# Side-chain chemistry at the interface of a minibinder and an arylamine N-acetyltransferase

A protein surface that mixes greasy and charged side chains poses a double problem: a binder must cover the hydrocarbon while leaving nearby charges with water or a suitable partner. The site studied here, on arylamine N-acetyltransferase from Tsukamurella, was such a surface, formed largely of strands and loops. All structures were models, and every effect on binding described below was calculated, with no experiment behind it.

Target sequence: MNDDAAWGAPALDLPRYLHRIGLQAPPAPDLAGLSTLVRAHALTLPWENFDAVRGIPGELTIDALQRRMIEGRRGYGCTGHVPLLAAALQRTGFRFGAASGRVLVDGGPSASTHALLIVEVDGAPHLAEVGFGAVPLAPLRLESGLEQDAGGWRYRLTAEAVGFGEEWRLDFLDPSSGQWRPQYRFALADRTWSDLRMTNFYVATSPHSPFRGRLMAVVNRPGERHVLTRDAVISTRPDGFRETVPYVAADRRAILAESFAIDLPEDEAAALAAVSGS

Starting minibinder, 91 residues: LRFRVSSDDDDDDDDFFNFFFGDFLSREEERFIRQMKKELEEVVKSGKKNGKKGSKELEKAKKYLLEEADEKNERYEKIAERLVDSYLRRA

In silico complex, binder last:
């Protein structure tokens, strides 16, 4: 059986997934239902790159993902979040496809290491972004130039000519500076779960991966975001509030458990510290 | 020890890390935190070498280090204070 076409959806324990993210019943396959799923997923399930930092690509099956993220208290990067939500969308009757995103950075191009979902609801395509770490708390309509509020955070999608085609750029309004910051660019060219497995392997094992060596965890909360880095926890709010709280490596496990919903085993924490230099 | 907080155009290029997650940790803040950790570790190490308790040496150093951070701005002073307190809890 080819799981790519089904996103492994039969293996998902949908009632358990819904309960884990605070939902009692499957939503209807409309914009309100999509908004409910995206918000609940984003506010509950953490982002982390700790396996990639350690060079471990991880098992990318729905069984492994739900053991880790739903039954356990661990996060993932986009390559875990996207298939998990895709399986849920398939089980709940949404029409959707996946795309690959190229993260926009100063100093040169990067590989298309981001994965995302485009969901057709209410007669229009919407970006369901749950895998980028700090994420919009609502779907974003693919309407060029439209500034959109997604749970207090401001975003904009812009259609642009790139090479011989059209791509969409996601911009985030940084509330502390008032500057629009490009996040990533993508084409509406459907990707498969096998494409995500290829990306996941690259992210964790390539010496050129931007995620190797920069440990990070991200959680979204109502009205605030928290990012753990090697050296500090950074908290931001949509009104521009920003606070940096440094920590020492010995406190990392406790901070992860208490503030990030991540139960990092002691042996993994030690291995992570060794490869990160603290 | 003195820290320099750069505010020129090079700082914008150095914020590559923050493109993924907004305006989280600047390279200037990272350098400051790393330098403070080095200094605090040296304070503890030097105290042990001279037969003194690490917590006592950290308390002596706290005032000096916070004055150094305050010369840069209030945000770095708050970062320094929190970091010193983390080391004190472990001493």
């Amino acid at each position: 059986m080819n799981d790519d076409a089904a996103w492994g959806a039969p293996a998902l324990d949908l009632p358990r997934y819904l309960h884990r993210i605070g939902l009692q019943a499957p939503p209807a396959p409309d914009l309100a239902g999509l908004s409910t799923l995206v918000r609940a997923h984003a506010l509950t399930l953490p982002w982390e790159n700790f396996d990639a930092v350690r060079g471990i690509p991880g098992e990318l099956t729905i069984d492994a993902l739900q053991r880790r993220m739903i039954e356990g208290r661990r996060g993932y990067g986009c390559t875990g979040h996207v298939p998990l939500l895709a399986a849920a969308l398939q089980r709940t009757g949404f029409r959707f496809g996946a795309a690959s995103g190229r993260v926009l950075v100063d100093g040169g191009p990067s590989a298309s290491t981001h994965a995302l979902l485009i969901v057709e609801v209410d007669g229009a395509p919407h970006l369901a972004e749950v895998g980028f770490g700090a994420v919009p708390l609502a779907p974003l309509r693919l309407e060029s130039g439209l500034e959109q509020d997604a749970g207090g955070w401001r975003y904009r999608l812009t259609a642009e000519a790139v090479g011989f085609g059209e791509e969409w750029r996601l911009d985030f309004l940084d509330p502390s500076s008032g500057q629009w910051r490009p996040q990533y660019r993508f084409a509406l060219a459907d990707r498969t779960w096998s494409d995500l497995r290829m990306t996941n392997f690259y992210v964790a094992t390539s010496p050129h991966s931007p995620f190797r060596g920069r440990l990070m965890a991200v959680v979204n909360r109502p009205g605030e975001r928290h990012v753990l880095t090697r050296d500090a926890v950074i908290s931001t709010r949509p009104d521009g509030f920003r606070e940096t709280v440094p920590y020492v490596a010995a406190d990392r496990r406790a901070i992860l458990a208490e503030s990030f919903a991540i139960d990092l085993p002691e042996d993994e924490a030690a291995a992570l510290a060794a490869v990160s230099g603290s | 020890l003195r820290f320099r907080v750069s505010s020129d155009d090079d700082d914008d290029d150095d914020d590559f890390f923050n493109f993924f997650f907004g305006d989280f940790l600047s390279r200037e803040e990272e350098r400051f935190i790393r330098q403070m950790k080095k200094e605090l570790e040296e304070v503890v190490k030097s105290g042990k070498k001279n037969g003194k308790k690490g917590s006592k040496e950290l308390e002596k150093a706290k005032k000096y280090l916070l004055e150094e951070a305050d010369e840069k701005n209030e945000r770095y002073e708050k970062i320094a204070e929190r970091l010193v307190d983390s080391y004190l809890r472990r001493a």

In the starting model, phenylalanines in and just after binder helix 1 lay against target residues including Val105, Phe132 and Met216. Helix 2 reached the target's Ile234, Arg242 and Asp231, while helix 4 followed the target from Glu243 to Asp251. Each round introduced several substitutions into the current lead, the best design up to that point, and was compared with it. Substituted residues always belong to the binder.

## Helix 2 and the neighboring aromatics

Round 1 combined Phe16→Tyr, Phe24→Leu and Glu29→Arg, and predicted binding was reduced. Binder Glu29 had formed a salt bridge with target Arg242 and a hydrogen bond to Thr244, whereas arginine placed one positive charge beside another. The smaller Leu24 no longer reached target Ala134 or Val227, although Tyr16 added contact with Pro210. The charge reversal was a plausible but unisolated cause, and the starting design remained the lead.

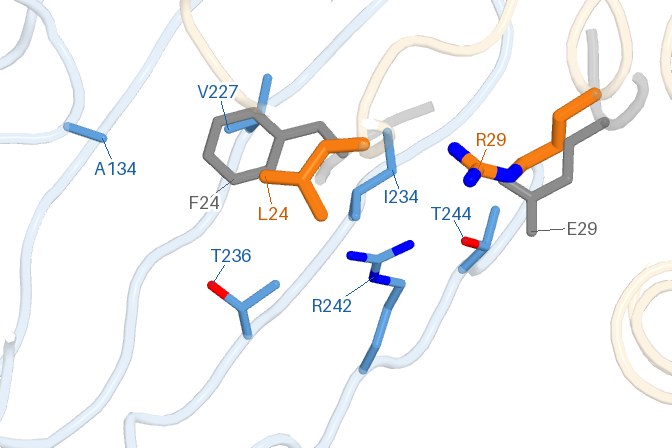
Phe24→Leu and Glu29→Arg near target Ile234, Arg242 and Thr244, with old side chains in gray, new ones in orange and target residues in blue. Throughout, dashed lines are the polar contacts of just the one model drawn; the description keeps to bonds found in a majority of the models.

The pair tested in round 2, Phe21→Tyr and Glu29→Gln, underperformed in silico and was discarded. Tyr21 kept the phenylalanine's contact with target Met216 but left Gly133 and Ala134. Gln29, similar to glutamate in shape but uncharged, found no stable partner. Together with round 1, this suggested that the negative charge facing target Arg242 was useful.

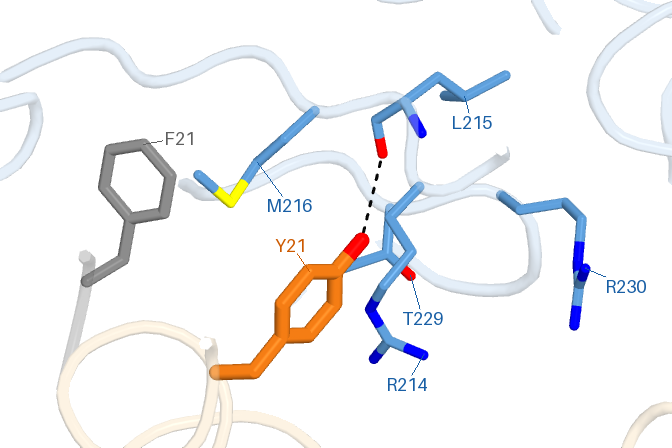
Phe21→Tyr near target Arg214, Met216 and Thr229, with the old binder superposed on the new pose.

## The Val105 loop and the end of helix 4

With Asn18→Glu and Phe19→Tyr in round 3, the modelled interface improved, and both were carried forward. Tyr19 lost a backbone hydrogen bond to target Gln183 but stayed on Val105 and extended to Asp106. A ring with a polar tip may have suited this boundary between nonpolar and acidic surface. Glu18 grazed target Arg214, where asparagine had made no lasting contact.

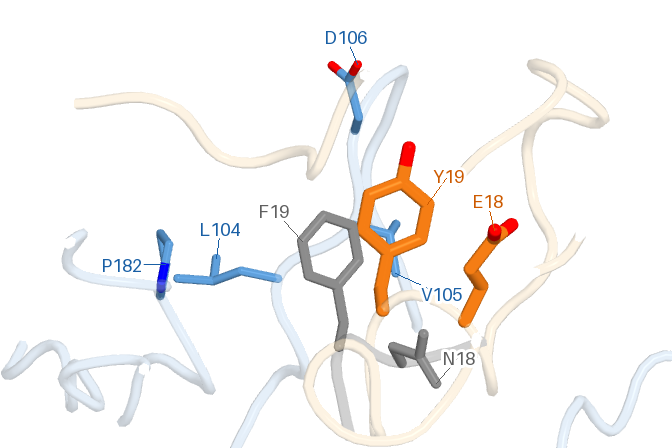
Asn18→Glu and Phe19→Tyr beside target Leu104, Val105, Asp106 and Pro182.

Round 4 introduced Glu30→Met and Arg90→His, a combination expected to enhance affinity, which became the current lead. Both removed salt bridges. Position 30 exchanged its pairing with target Arg214 for nonpolar contact with Ala232, while binder Asp13 took up Arg214. His90 replaced arginine's contact with Val248 and bridge to Asp251 by resting on Ala250 and Asp251 and hydrogen bonding to the latter. Close packing may have been worth more here than exposed ion pairs, which water weakens.

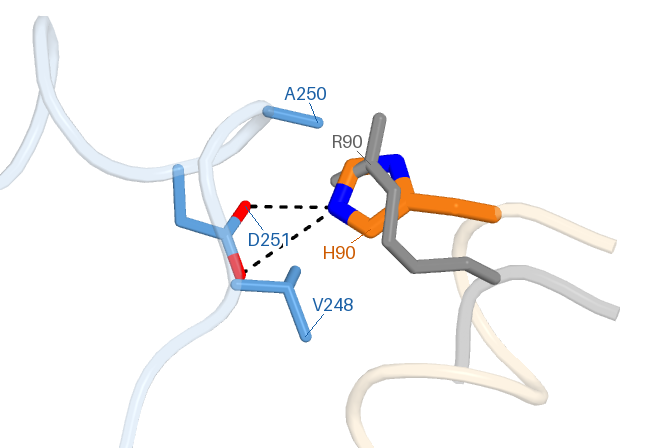
Arg90→His beside target Val248, Ala250 and Asp251.

## Helix 1 across Met216 and Thr229

In round 5, Phe16→Leu and Arg82→Thr left predicted binding essentially unchanged, so the lead was retained. Leu16 moved from target Val105 and Pro210 toward Phe211 and Met216, staying against Arg214. Thr82 kept target Pro246 but lost Val245 and the salt bridge to Glu243. Binder Lys78 paired with that glutamate instead, perhaps compensating.

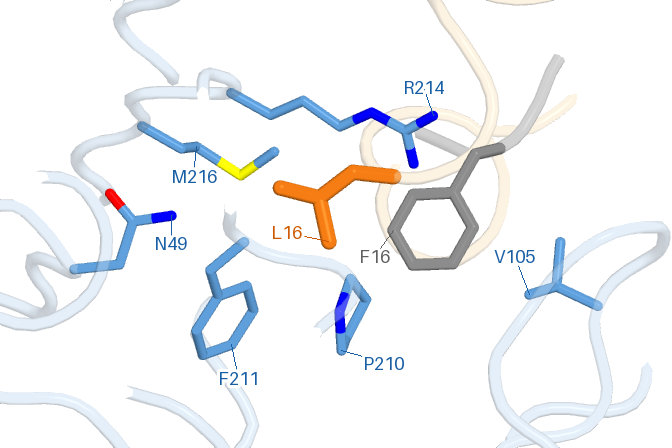
Phe16→Leu among target Val105, Pro210, Phe211, Arg214 and Met216.

Phe16→Leu recurred in round 6 with Leu25→Asp, Ser26→Ile and Asn73→Gly; this set outperformed the lead in silico and replaced it. The binder shifted on the target, and Leu16 lay against Arg214 and Met216. Ile26 covered target Ile234 and Arg242, giving a hydrophobic surface where serine had only brushed the arginine. Asp25 touched Arg242 lightly, and position 73 remained away from the interface. Given round 5, Leu16 alone seemed an unlikely explanation, and the added packing of Ile26 was a reasonable candidate.

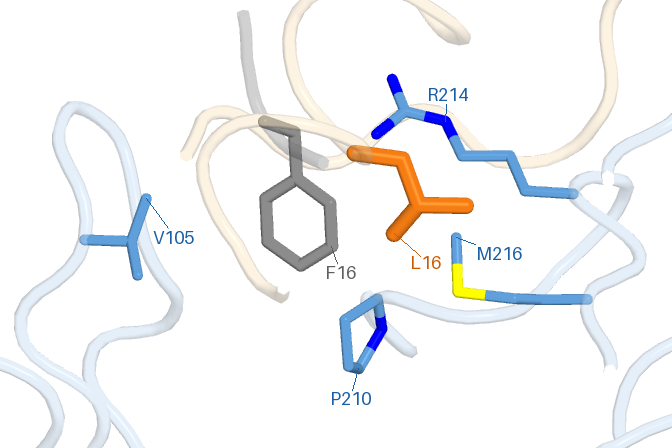
Phe16→Leu with target Val105, Pro210, Arg214 and Met216.

Round 7 tested Ser7→Pro, Phe17→Leu and Glu28→Met, which were computed to be about neutral and were not adopted. Positions 7 and 28 had no persistent target contact before or after. Leu17 held target Thr229 but gave up Ile234, suggesting that a smaller hydrophobic residue could suffice.

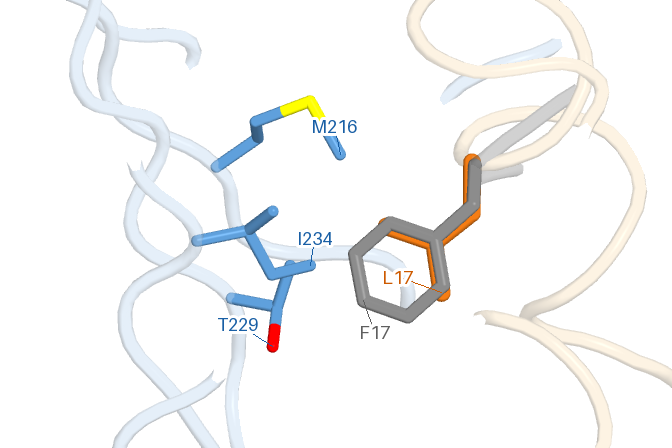
Phe17→Leu facing target Met216, Thr229 and Ile234.

## The stretch from Pro246 to Asp251

Round 8 brought together Phe17→Ile, Leu83→Met and Ser86→Arg, and the modelled interface deteriorated sharply. Ile17 still met target Thr229 and Ile234, and Met83 still met Pro246. Ser86, however, had fitted against target Val248, whereas the long arginine only skimmed residues 246–248. Binder Lys37 also lost its hydrogen bond to the Tyr247 backbone, and Arg89 its salt bridge to Asp251. Added bulk on helix 4 may have disturbed the seating of this region, and none of the substitutions was kept.

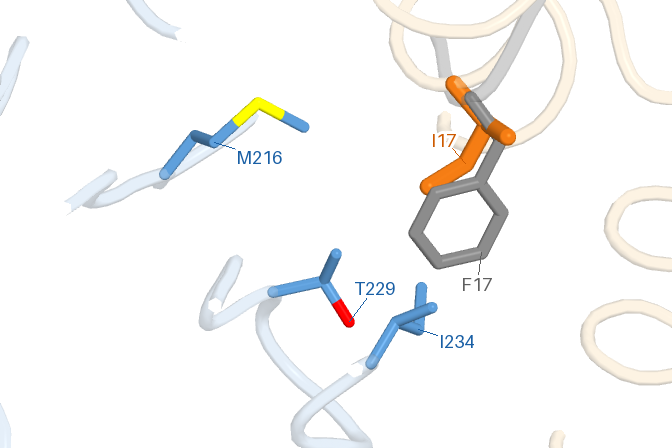
Phe17→Ile beside target Met216, Thr229 and Ile234.

Lys37→Asp and Tyr87→His, in round 9, were expected to reduce affinity and were also set aside. Lysine had supplied a salt bridge to target Asp231 and a hydrogen bond to the backbone of Tyr247. Aspartate, shorter and opposite in charge, made neither and only grazed Val248. Since His87 preserved tyrosine's contact with Val248, position 37 was the likelier source of the loss, though binder Phe20 also left target Phe132.

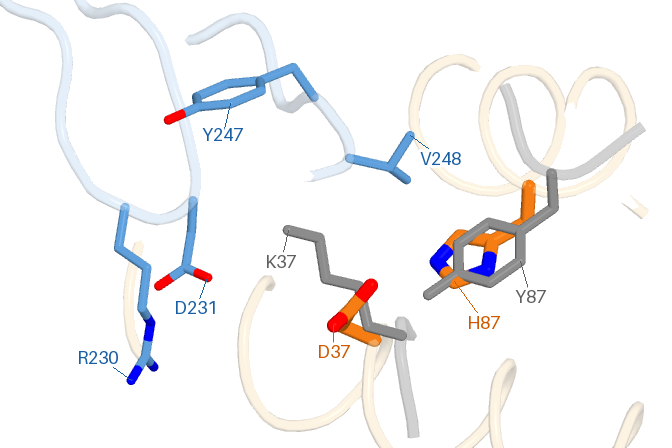
Lys37→Asp and Tyr87→His near target Arg230, Asp231, Tyr247 and Val248.

## The loop after helix 1

Round 10 comprised Phe20→Ile, Phe21→Ser, Phe24→Arg and Arg89→Lys; predicted binding was about the same, and the lead stood. Ile20 touched target Ala134 in place of Phe132, Gly133 and Met216, while Ser21 abandoned Val227 and Thr236. Position 24 was already out of contact in this lead, and Lys89 maintained the bridge to Asp251. Binder Phe17 moved onto Val227, but the contacts did not fully explain why so much aromatic packing could be spared.

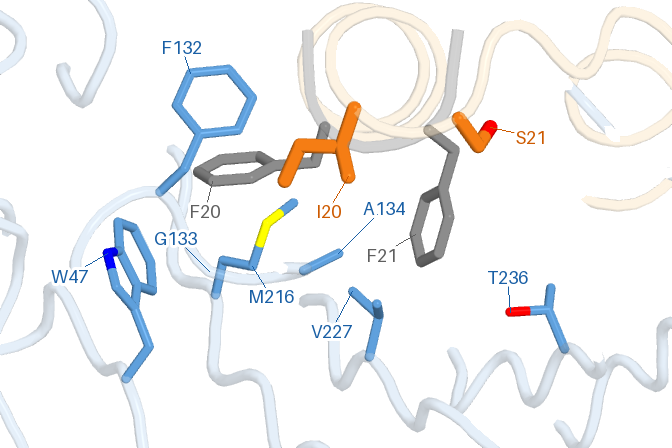
Phe20→Ile and Phe21→Ser with target Phe132, Ala134, Met216, Val227 and Thr236.

For Leu1→Met, Arg4→Lys and Phe21→Met in round 11, the computed effect was negligible, and none was retained. The first two lay off the interface. Flexible, nonpolar Met21 reproduced the ring's contacts with target Val227 and Thr236.

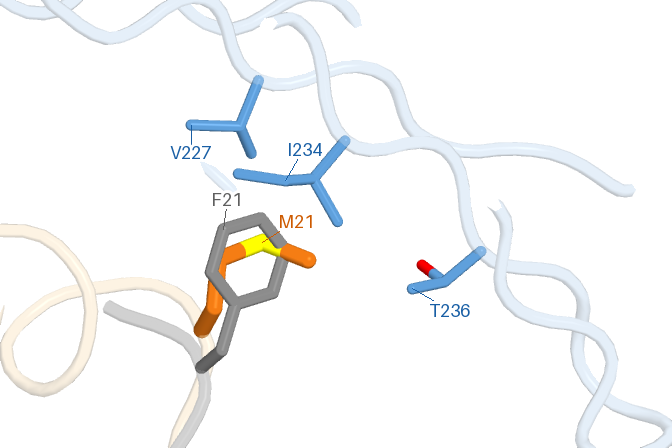
Phe21→Met against target Val227, Ile234 and Thr236.

Round 12, with Val5→Phe, Phe21→Gly and Glu74→Pro, performed on a par with the lead in silico and did not displace it. Positions 5 and 74 stayed clear of the target. The pose moved, and Gly21 traded side-chain packing for a backbone hydrogen bond to target Arg181, while binder Phe20 left Phe132 and Met216. Position 21 thus appeared permissive in this lead.

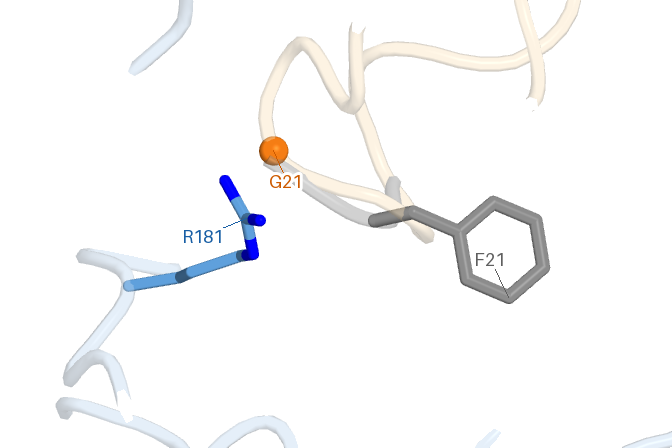
Phe21→Gly near target Arg181, with the old binder overlaid on the new pose.

## Around Phe132, Arg181 and Arg242

In round 13, Asp15→Pro, Tyr19→Arg and Arg82→Thr were computed to be favorable, and all entered the lead. Asp15 had only brushed target Arg214, whereas proline, which is well accommodated at the start of a helix, sat on Val105. Position 19 left Val103 and Val105 for Phe132, an aromatic surface against which arginine can lie. Binder Asp14 gained a salt bridge to Arg214, and Glu18 a backbone hydrogen bond to Arg181. Thr82 kept only Pro246, as in the neutral round 5, so the gain more probably arose around helix 1.

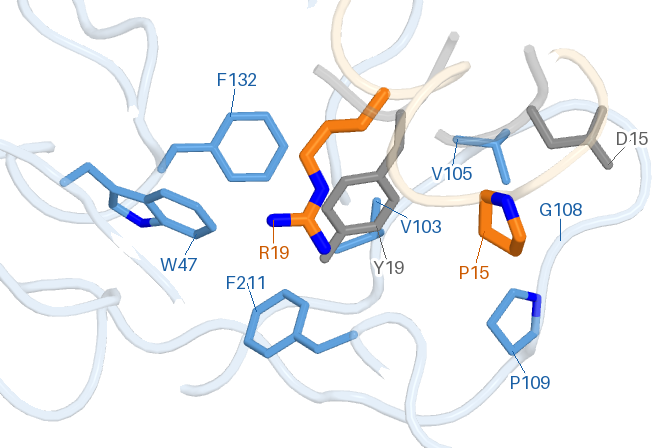
Asp15→Pro and Tyr19→Arg among target Val103, Val105, Phe132 and Phe211.

Round 14 applied Gly22→Leu, Ile26→Phe, Ile79→Val and Leu83→Phe, and predicted binding was greatly reduced, leaving the lead in place. Locally, little looked amiss: Leu22 engaged target Arg181 more closely, Phe26 added Ile234 to its contact with Arg242, and positions 79 and 83 stayed on Pro246. Yet binder Glu18 lost its bond to Arg181, and Lys37 lost its bond to Tyr247 and came near the like-charged Arg230. As in round 8, replacing Leu83 coincided with disruption at Lys37, although neither round isolated it.

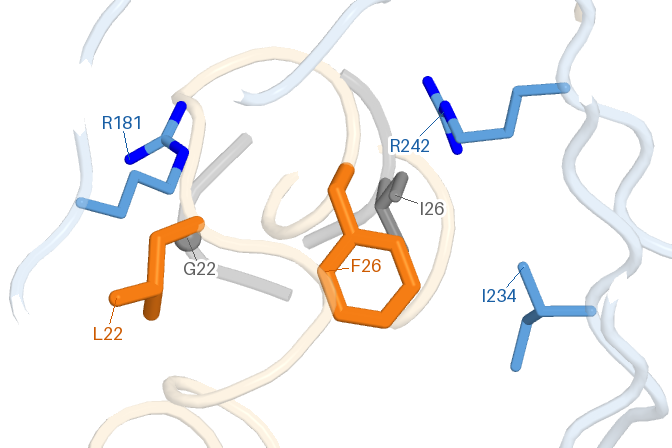
Gly22→Leu and Ile26→Phe beside target Arg181, Ile234 and Arg242.

## The interface as a whole

The best design was that of round 13, carrying the substitutions from rounds 3, 4, 6 and 13, with Arg19 superseding Tyr19. It far outperformed the starting design in silico, and its interface was modelled with confidence.

Final sequence: LRFRVSSDDDDDDDPLFERFFGDFDIREEMRFIRQMKKELEEVVKSGKKNGKKGSKELEKAKKYLLEEADEKGERYEKIAETLVDSYLRHA

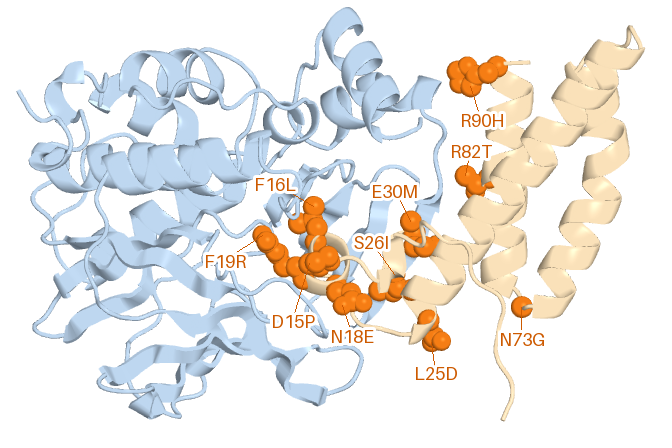
The final complex, with the target in pale blue, the binder in pale orange and side chains differing from the start as orange spheres.

The predictions favored nonpolar coverage held between well-placed polar contacts. On helix 1, binder Pro15 covered target Val105, Leu16 and Phe20 shared Met216, Phe17 met Thr229 and Ile234, and Arg19 lay on Phe132. Positions 17, 20 and 21 tolerated smaller residues. Helix 2 appeared to need an acid at 29 for target Arg242 and a long basic side chain at 37 for Asp231 and the Tyr247 backbone, with hydrophobic residues at 26 and 30 accompanying gains. On helix 4, the favored arrangement placed Ile79 and Leu83 on target Pro246, a small residue at 86 against Val248, and a hydrogen-bonding histidine at 90 beside Asp251.

With the caution that no substitution was tested alone, the predictions argued against removing the charge at 29, reversing it at 37, or adding bulk at 83 and 86. Every round that lost the hydrogen bond from binder Lys37 to target Tyr247 was computed to be unfavorable, even when the substituted residues kept or extended their own packing.